# Mutations in an antibody Fv against a LytTR-type domain

The target is the HTH LytTR-type domain-containing protein of Lacihabitans soyangensis.

Target sequence: MKHLPRKQHLELLYHAKDIVSHIESEKNYSCFYLKNGKRILMSYTLSTYQGALESSFIRINRSVLINKSEIVQISKNGVLTNKGENFIISRRRISEVLKHLSFNA

Starting Fv, numbered sequentially along each chain: VH: EVQLVESGGGLVQPKGSLKLSCATSGFTFSDYFMHWVRQAPGKDLEWVARIATKSQNYATYYAASVKDRITISRDDSQSMLYLEMNSLRSEDTAMYYCVRGISRYFGNVLAFWGQGTTLTVSS VL: EIQMTQTTSSLSASLGDRVTISCRASQDIGFTLNWYQQQPDGAVKLLIYYTSQLQSGVPSRFSGSGSGTDYSLTITNLEQEDIATYFCQQADSNVPTFGGGTKLEIK

This is the structural model for those sequences.
């Protein structure tokens, strides 16, 4: 992280594991999708948030960082979530994603 | 230590019914998908049924070969898995295994297997 | 239902050998292919899941590869304990299915 986040920004990051379902890239910004259905556009890139949220979120493709608590199943179609959404896992990330989710395997 | 102990197998006449049980210990039963897998003598492994967790509304799936004759169920408070089988046929003769999924993310990865209980259907 | 084919039903090899067991799916299953070992006494053990992820406690001489419809299990430096039947299984659908098995014998 190149800059110290503002207080509200840091507060959201601290609580992200509980209130954010997934994060999508939008050009130079990131769109935080909240579990309550709201969306918040945040000022840093997806790779910056990946570093800040690595304990609770996993990068599955170029444009999506997903909360591990939302994952129901991993299939050939990628990640299926509690809300029934499918997010593709990029081919180059498949091995890394599987290892990350397999600690108790 | 993960333990899965099947019981309730035996000799049953065709068109009869039987309820298999699986007593589990050594893990938080309610967190895992549970499966039944069978193997007829000298034959391949055949997946039979799966039941999901409470968070997925205990969703069930069945192999086509047993659909409408078999019901998988679980009792999370007693850490028990069940398989109720009706209208039994000779092709249901097999060793039946209780199986736990590896984790919540990979529920169809069959990580821990019991020793099995034998069901024999004969007239 | 997705059909899983293991064309080699039995295989003989010497201690210390490398063997490869093949598995083919009737349709694209991505990477959701698992391998199991069944001992002669009937005990079943997960070896590899989702193509290449080694289950805890499984020796590193076991490895898996493949994609799409074609998958392989490789065992190097064969040991006596590897006498078993090996099954593949797809986990892509809600109805996971097994291959017919490959029985491995040591000369």
């Amino acid at each position: 992280m190149k800059h110290l986040p503002r207080k509200q920004h840091l507060e959201l990051l601290y609580h992200a594991k509980d209130i954010v379902s997934h994060i999508e890239s939008e050009k130079n910004y990131s769109c935080f999708y909240l579990k309550n259905g709201k969306r918040i556009l945040m000022s840093y890139t997806l790779s910056t948030y990946q570093g800040a949220l690595e304990s609770s979120f996993i990068r599955i493709n170029r444009s999506v960082l997903i909360n591990k608590s939302e994952i129901v199943q991993i299939s050939k179609n990628g990640v299926l979530t509690n809300k029934g959404e499918n997010f593709i896992i990029s081919r180059r990330r498949i091995s890394e994603v599987l290892k990350h989710l397999s600690f108790n395997a | 230590e993960v333990q899965l102990v099947e019981s309730g197998g035996g000799l049953v006449q065709p068109k009869g019914s039987l309820k298999l049980s699986c007593a589990t210990s050594g893990f938080t039963f309610s967190d895992y998908f549970m499966h039944w897998v069978r193997q007829a003598p000298g034959k391949d492994l055949e997946w039979v049924a799966r039941i999901a967790t409470k968070s997925q509304n205990y969703a069930t799936y069945y192999a086509a070969s047993v659909k409408d004759r078999i019901t998988i169920s679980r009792d999370d408070s007693q850490s028990m898995l069940y398989l109720e089988m009706n209208s039994l046929r000779s092709e249901d003769t097999a060793m039946y295994y209780c199986v736990r999924g590896i984790s919540r993310y990979f529920g169809n990865v069959l990580a821990f297997w019991g020793q099995g209980t034998t069901l024999t259907v004969s007239s | 239902e997705i059909q899983m084919t293991q064309t080699t039903s039995s295989l003989s090899a010497s201690l210390g050998d490398r063997v490869t067991i093949s598995c083919r799916a009737s349709q694209d299953i991505g990477f959701t292919l698992n391998w199991y070992q069944q001992q002669p006494d009937g005990a079943v053990k997960l070896l590899i899941y989702y193509t290449s992820q080694l289950q805890s406690g499984v020796p590193s001489r076991f490895s898996g590869s493949g994609s799409g419809t074609d998958y392989s299990l490789t065992i190097t430096n064969l040991e006596q304990e590897d006498i078993a039947t090996y099954f593949c299984q797809q986990a892509d659908s809600n109805v996971p299915t097994f291959g017919g098995g490959t029985k491995l014998e040591i000369k």

All structures and binding outcomes described here are computed predictions, not measurements.

## Variant 1: leucine in place of VH Tyr105, tryptophan in place of VL Phe31, asparagine in place of VL Asp92

VH Tyr105 rests against target Ile71 and Leu101 and shares a backbone hydrogen bond with Ile74. VL Phe31 contacts target Ile74, Ile94 and Leu98, while VL Asp92 holds target Lys76 through a salt bridge and a hydrogen bond to its backbone.

The modelled interaction gets much weaker, and no reliable pose emerges. Two hydrophobic contacts and a charge pair are altered together, so no single mutation can be blamed. The starting Fv remains the working design.

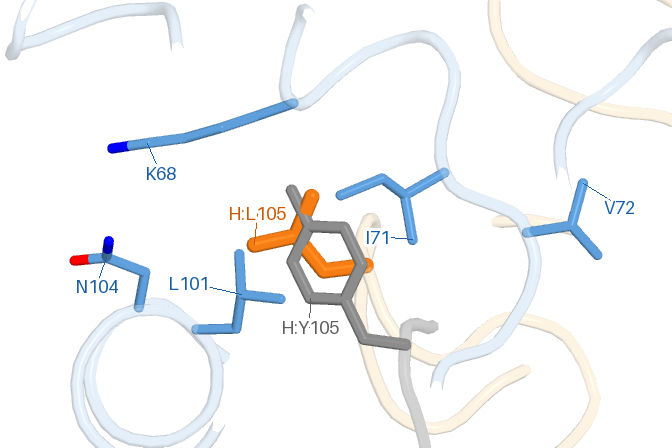
Leucine (orange) in place of VH Tyr105 (gray), with target Lys68, Ile71, Val72 and Leu101 (blue). Throughout, dashed lines are the polar contacts of just the one model drawn; the text follows the consensus of the predictions, so the two can differ.

## Variant 2: lysine in place of VH Tyr105, glutamate in place of VL Asp28, arginine in place of VL Tyr49

Alongside the VH Tyr105 contacts just described, VL Asp28 makes a hydrogen bond through its backbone to target Lys76, and the framework residue VL Tyr49 makes one to target Ser102.

This combination greatly weakens the modelled interaction and is discarded. Its placement is uncertain, though exchanging two aromatic rings for positive charges may suit this lysine-rich surface poorly.

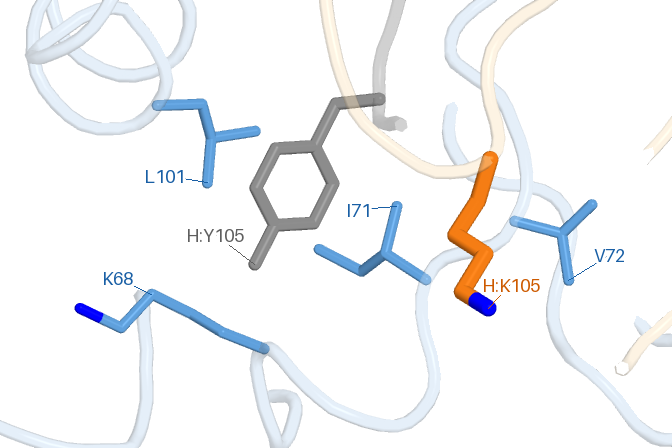
Lysine in place of VH Tyr105, laid onto the earlier pose beside target Lys68, Ile71 and Leu101.

## Variant 3: threonine in place of VH Arg104, phenylalanine in place of VH Tyr105, glutamate in place of VL Tyr50

VH Arg104 hydrogen bonds to the backbone of target Lys68 and Ile71, which VH Tyr105 also touches. VL Tyr50 covers target Ile74 and Leu98 and hydrogen bonds to the Ile74 backbone.

The modelled interaction is far weaker, with no dependable pose, and the working design stands. A carboxylate against two hydrophobic side chains is a plausible cause, but the mutations cannot be separated.

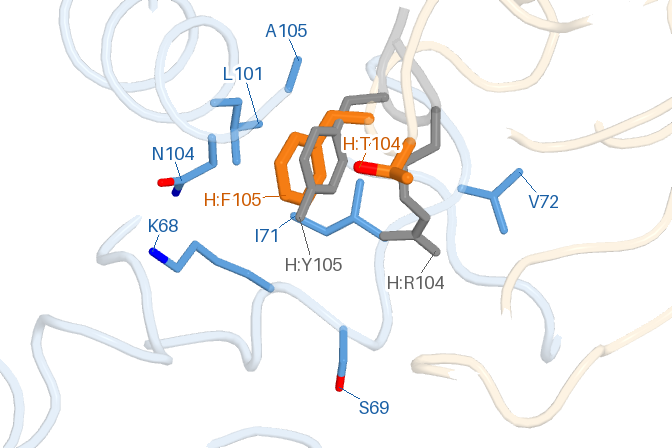
Threonine and phenylalanine in place of VH Arg104 and Tyr105, with target Lys68, Ser69, Ile71 and Leu101.

## Variant 4: phenylalanine in place of VL Gln53

VL Gln53, in CDR-L2, lies against Leu98 on a target helix.

The modelled interaction gets stronger, and this variant becomes the working design. The ring keeps that contact and reaches target Lys99, probably covering more nonpolar surface, including the lysine's hydrocarbon stem. Elsewhere, VH Arg104 now bonds to the target Ser69 backbone, and VL Phe31 touches target Lys76 as VL Asp28 loses its hydrogen bond there.

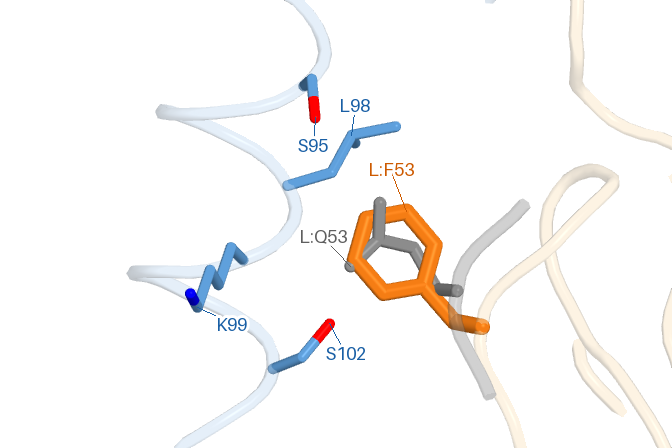
Phenylalanine in place of VL Gln53, with target Ser95, Leu98 and Lys99.

## Variant 5: isoleucine in place of VH Arg104

In the working design, this CDR-H3 arginine donates a hydrogen bond to the target Ser69 backbone.

The mutation weakens the modelled interaction and is dropped. Isoleucine only grazes target Val72, and VL Phe31 loses target Lys76. A short, nonpolar side chain seems unable to replace arginine's long polar reach.

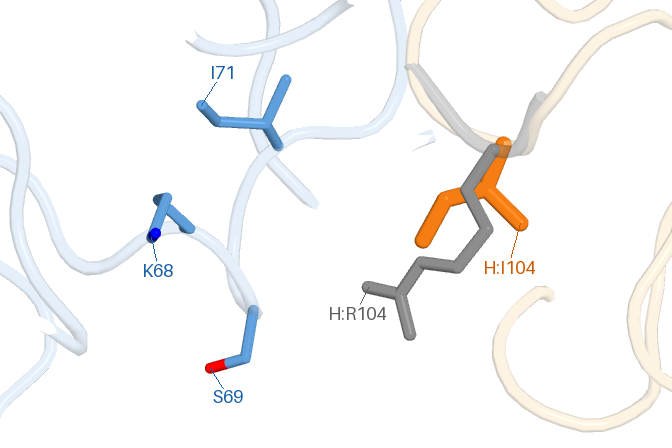
Isoleucine in place of VH Arg104, with target Lys68, Ser69 and Ile71.

## Variant 6: histidine in place of VL Tyr50

This CDR-L2 tyrosine bridges target Ile74, on a strand, and helical Leu98, while hydrogen bonding to the Ile74 backbone.

With histidine the modelled interaction gets weaker, so tyrosine stays. The smaller ring retains target Leu98 but loses both Ile74 contacts. VL Phe31 also leaves target Ile74 and touches Ser75, which VL Thr32 releases. Tyrosine's length probably lets it pack and hydrogen bond at once.

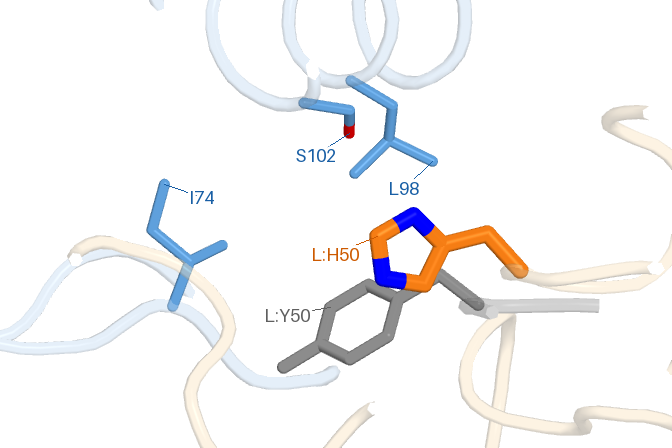
Histidine in place of VL Tyr50, with target Ile74, Leu98 and Ser102.

## Variant 7: lysine in place of VH Tyr105

The tyrosine, in CDR-H3, now lies against target Lys68, Ile71 and Leu101.

A weaker modelled interaction follows, and the working design is unchanged. Lysine touches the same residues and even hydrogen bonds to the target Lys68 backbone, although VH Arg104 loses its bond to target Ser69. A flexible, positive chain beside another lysine is probably a poor substitute for a broad ring.

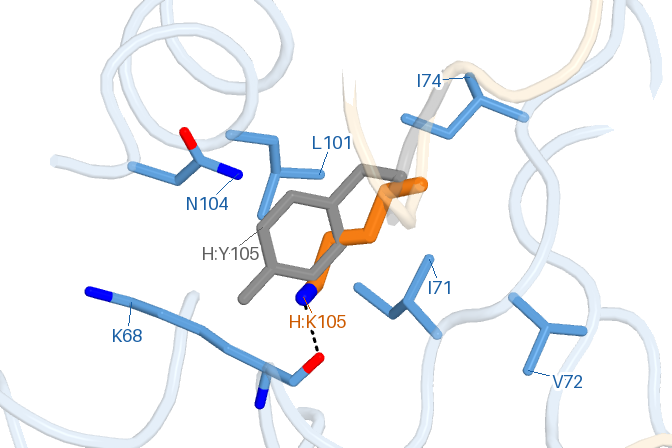
Lysine in place of VH Tyr105, with target Lys68, Ile71 and Leu101.

## Variant 8: arginine in place of VL Gly30

This CDR-L1 glycine only brushes target Lys76.

The modelled interaction gets much weaker, no trustworthy pose is found, and glycine is kept. Arginine may crowd the site, repel the lysine or disturb a loop shape that needs glycine. Evidently a residue can matter while making little contact.

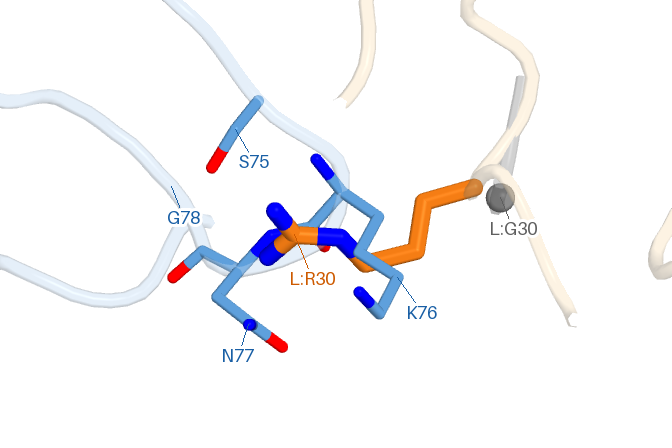
Arginine in place of VL Gly30, laid onto the earlier pose near target Ser75, Lys76 and Asn77.

## Variant 9: leucine in place of VH Ile102

VH Ile102, in CDR-H3, contacts Ala105 at the end of the target chain.

Leucine makes the modelled interaction stronger and joins the working design. It has no persistent target contact, while target Lys76 trades VL Phe31 for VL Asp28. These contacts do not explain the gain; moving the branch away from the backbone may help the loop settle.

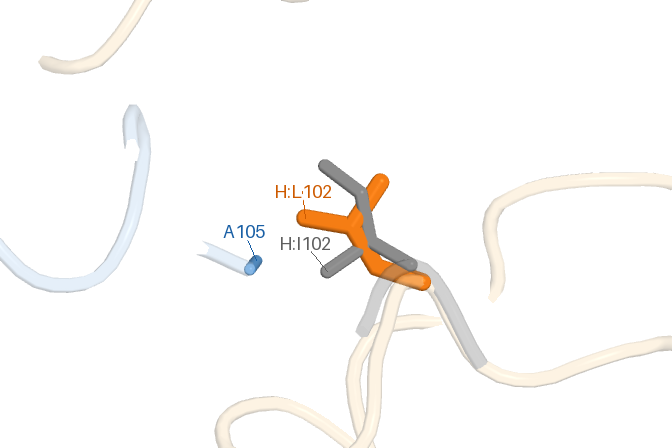
Leucine in place of VH Ile102, with target Ala105.

## Variant 10: leucine in place of VH Phe106

This CDR-H3 ring sits against target Ile74, Leu98 and Leu101.

The modelled interaction stays about the same, and the mutation is not adopted. Leucine reaches all three residues, suggesting that hydrophobic bulk matters more here than aromaticity. Nearby, VH Tyr32 gains target Asn104, VH Leu102 gains target Ser102, and VH Ser103 exchanges target Ala105 for a hydrogen bond to the Leu101 backbone.

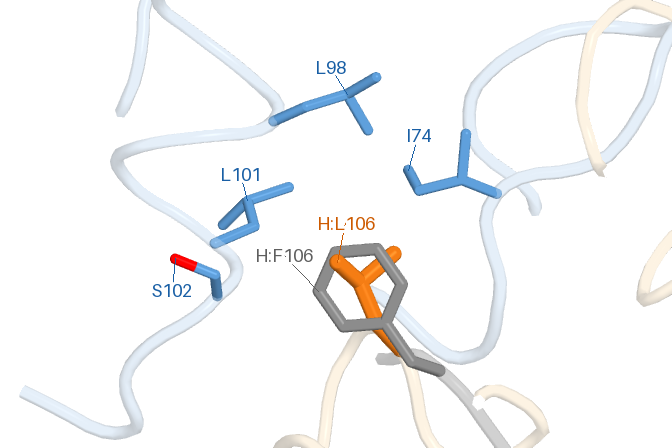
Leucine in place of VH Phe106, with target Ile74, Leu98 and Leu101.

## Variant 11: tryptophan in place of VH Leu102, leucine in place of VH Phe106, glutamine in place of VL Phe53

VH Leu102 has no regular partner, VH Phe106 contacts target Ile74, Leu98 and Leu101, and VL Phe53 covers target Leu98 and Lys99.

Together these make the modelled interaction much weaker, and none is carried forward. VH Trp102 meets target Ser102, VH Leu106 keeps only target Ile74, and VL Gln53 touches target Leu98 and hydrogen bonds to Ser95. Since VH Leu106 is tolerated alone, the bulky tryptophan, the lost VL ring or the combination is likelier to be responsible.

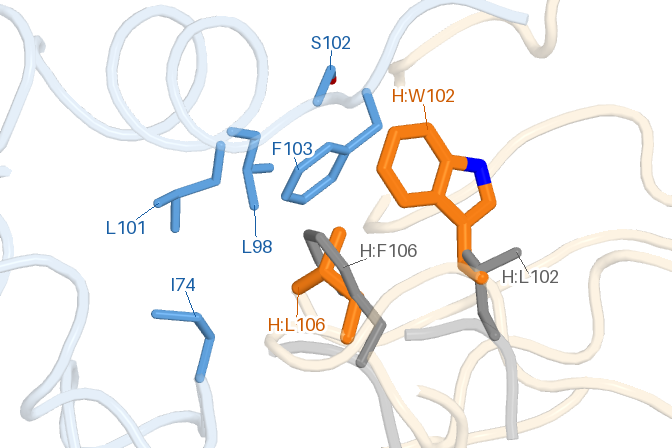
Tryptophan and leucine in place of VH Leu102 and Phe106, with target Ile74, Leu98, Leu101 and Ser102.

## Variant 12: glutamate in place of VL Asp28, isoleucine in place of VL Phe53, tryptophan in place of VL Asp92

Both aspartates contact target Lys76, VL Asp92 with a salt bridge, while VL Phe53 lies on target Leu98 and Lys99.

The modelled interaction weakens sharply, leaving the working design as it is. The pose shifts: VL Glu28 and Ile53 have no lasting contacts, and VL Trp92 lands on target Asn86. Losing the grip on both Lys76 and the helix may explain the movement.

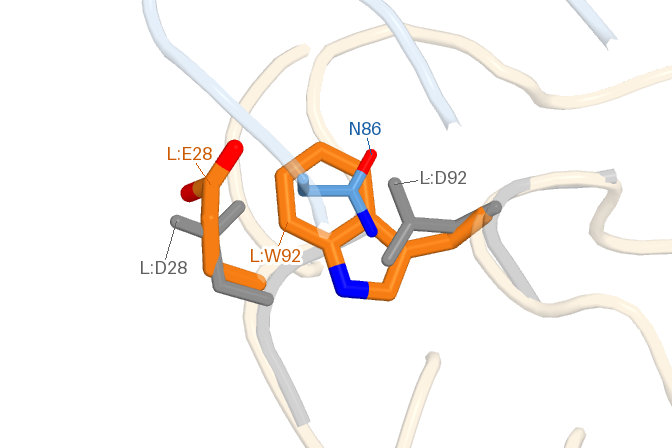
Glutamate and tryptophan in place of VL Asp28 and Asp92, with target Asn86 and the earlier binder laid onto the new pose.

## Variant 13: methionine in place of VL Asp28

This CDR-L1 aspartate rests against target Lys76.

Here the modelled interaction gets weaker, and aspartate is retained. Methionine scarcely reaches the lysine, although VL Phe31 regains contact with it. A short acidic group probably complements this positive site better than a longer neutral one.

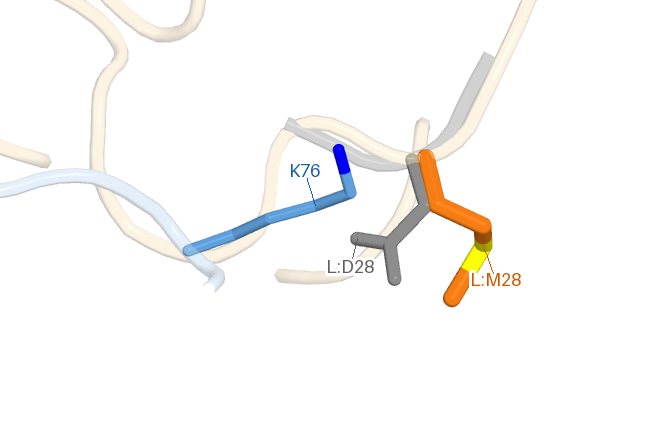
Methionine in place of VL Asp28, with target Lys76.

## Variant 14: serine in place of VL Thr32

VL Thr32, also in CDR-L1, sits against target Ser75.

Removing its methyl group makes the modelled interaction far weaker, so threonine stays. The pose moves, and serine touches target Lys76 and hydrogen bonds to its backbone. CDR-H3 gains backbone hydrogen bonds to target Gln73 and Ile74 but loses contacts with Ser69, Leu101 and Ala105. The methyl may help seat the Fv, a role the new hydrogen bonds do not replace.

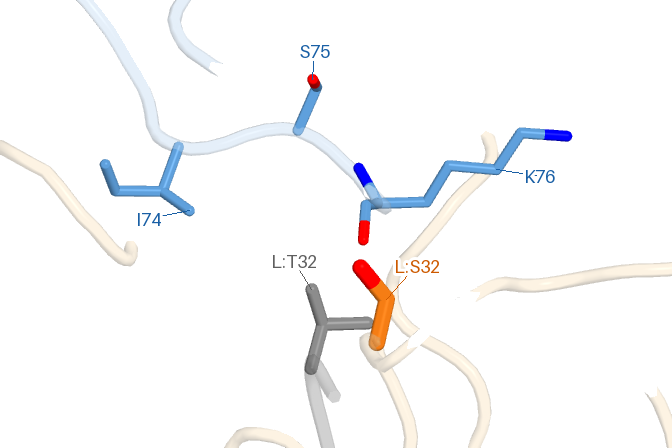
Serine in place of VL Thr32, with target Ile74, Ser75 and Lys76.

## Variant 15: threonine in place of VH Gln56, threonine in place of VH Tyr105, aspartate in place of VH Phe106

VH Gln56 touches target Val72. The two rings between them cover target Lys68, Ile71, Ile74, Leu98 and Leu101.

The result is a much weaker modelled interaction without a credible pose, and the variant is set aside. Small polar groups, one of them charged, probably cannot cover this hydrophobic patch, though their separate effects are unknown.

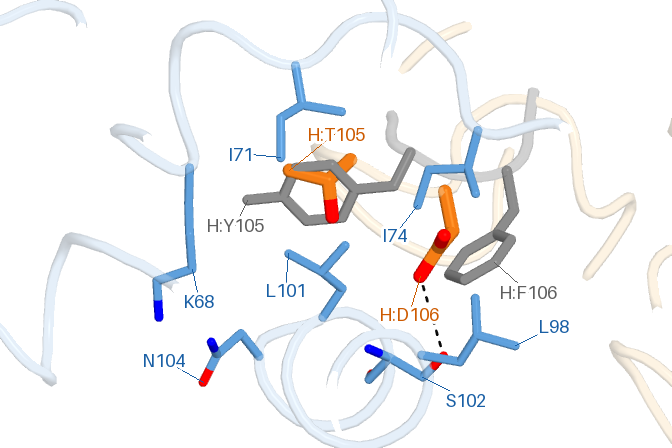
Threonine and aspartate in place of VH Tyr105 and Phe106, with target Ile71, Ile74, Leu98 and Leu101.

## Variant 16: leucine in place of VH Phe106, asparagine in place of VL Phe53, glutamate in place of VL Asp92

VH Phe106 contacts target Ile74, Leu98 and Leu101, VL Phe53 covers target Leu98 and Lys99, and VL Asp92 pairs with target Lys76.

The modelled interaction gets stronger, and all three mutations enter the working design. VH Leu106 contacts target Ile74, Leu98 and Ser102. VL Asn53 keeps target Leu98 and hydrogen bonds to Ser95. VL Glu92 lacks the salt bridge but touches target Ser75 and Lys76, bonds to the Lys76 backbone, and uses its own backbone to bond to Gln73.

The neighbouring VH contacts rearrange as in variant 10, and VH Arg104 releases target Ser69. Leucine alone makes little difference, so the VL mutations probably contribute, but neither is isolated.

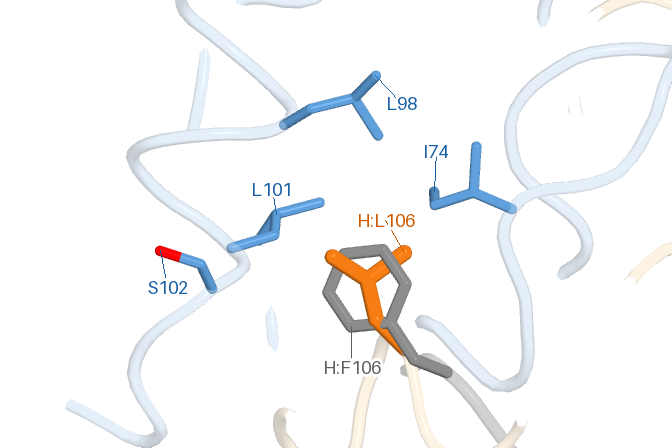
Leucine in place of VH Phe106, with target Ile74, Leu98, Leu101 and Ser102.

## Variant 17: leucine in place of VH Gln56

This CDR-H2 glutamine now makes only glancing contact with target Val72.

The modelled interaction is essentially unchanged, and glutamine remains. Leucine does settle against the valine, but this apparently peripheral contact adds little.

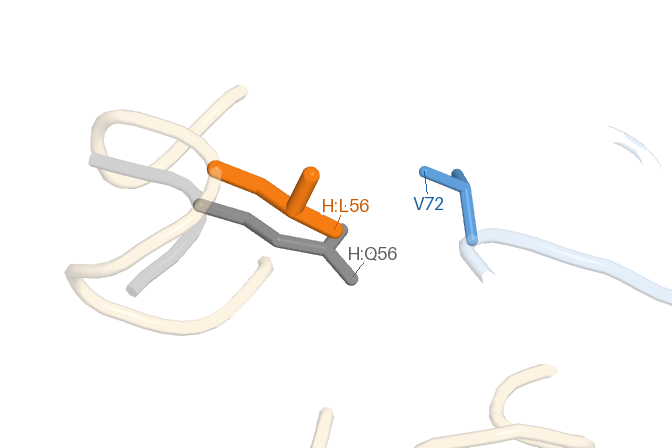
Leucine in place of VH Gln56, with target Val72.

## The resulting design

Variant 16 is the best overall, with a confidently predicted interface and a modelled interaction much stronger than at the start. It carries leucine in place of both VH Ile102 and VH Phe106, asparagine in place of VL Gln53, and glutamate in place of VL Asp92.

Final sequence: VH: EVQLVESGGGLVQPKGSLKLSCATSGFTFSDYFMHWVRQAPGKDLEWVARIATKSQNYATYYAASVKDRITISRDDSQSMLYLEMNSLRSEDTAMYYCVRGLSRYLGNVLAFWGQGTTLTVSS VL: EIQMTQTTSSLSASLGDRVTISCRASQDIGFTLNWYQQQPDGAVKLLIYYTSNLQSGVPSRFSGSGSGTDYSLTITNLEQEDIATYFCQQAESNVPTFGGGTKLEIK

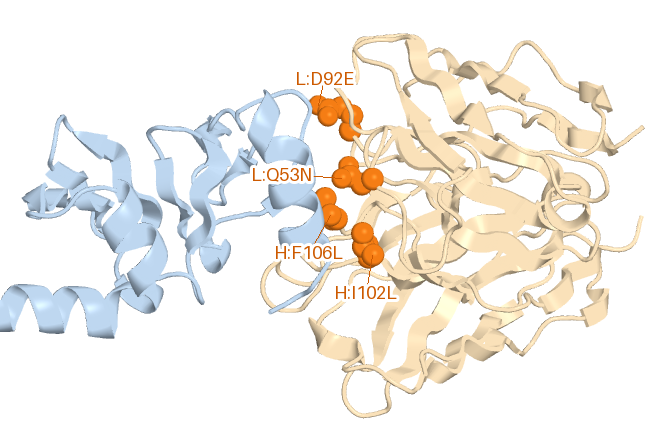
The whole final complex, with the target pale blue, the binder pale orange and side chains that differ from the start as orange spheres.

## What this target wants from a binder

The predictions favor hydrophobic cover over target Ile71, Ile74, Ile94, Leu98 and Leu101. VH Tyr105 and VL Phe31 supply rings, VH 106 accepts phenylalanine or leucine, and VL Tyr50 adds a hydrogen bond to the target backbone.

Around this core, they favor acidic residues at VL 28 and 92 near target Lys76, glycine at VL 30, threonine at VL 32, leucine at VH 102 and arginine over isoleucine at VH 104. VL 53 can meet the target helix with phenylalanine or, in the final combination, asparagine. VH 56 matters little.

The predictions argue against charges on the hydrophobic patch, arginine beside target Lys76, and shrinking VL Tyr50 or Thr32. An added hydrogen bond is no assurance of stronger predicted binding when packing or pose is disturbed.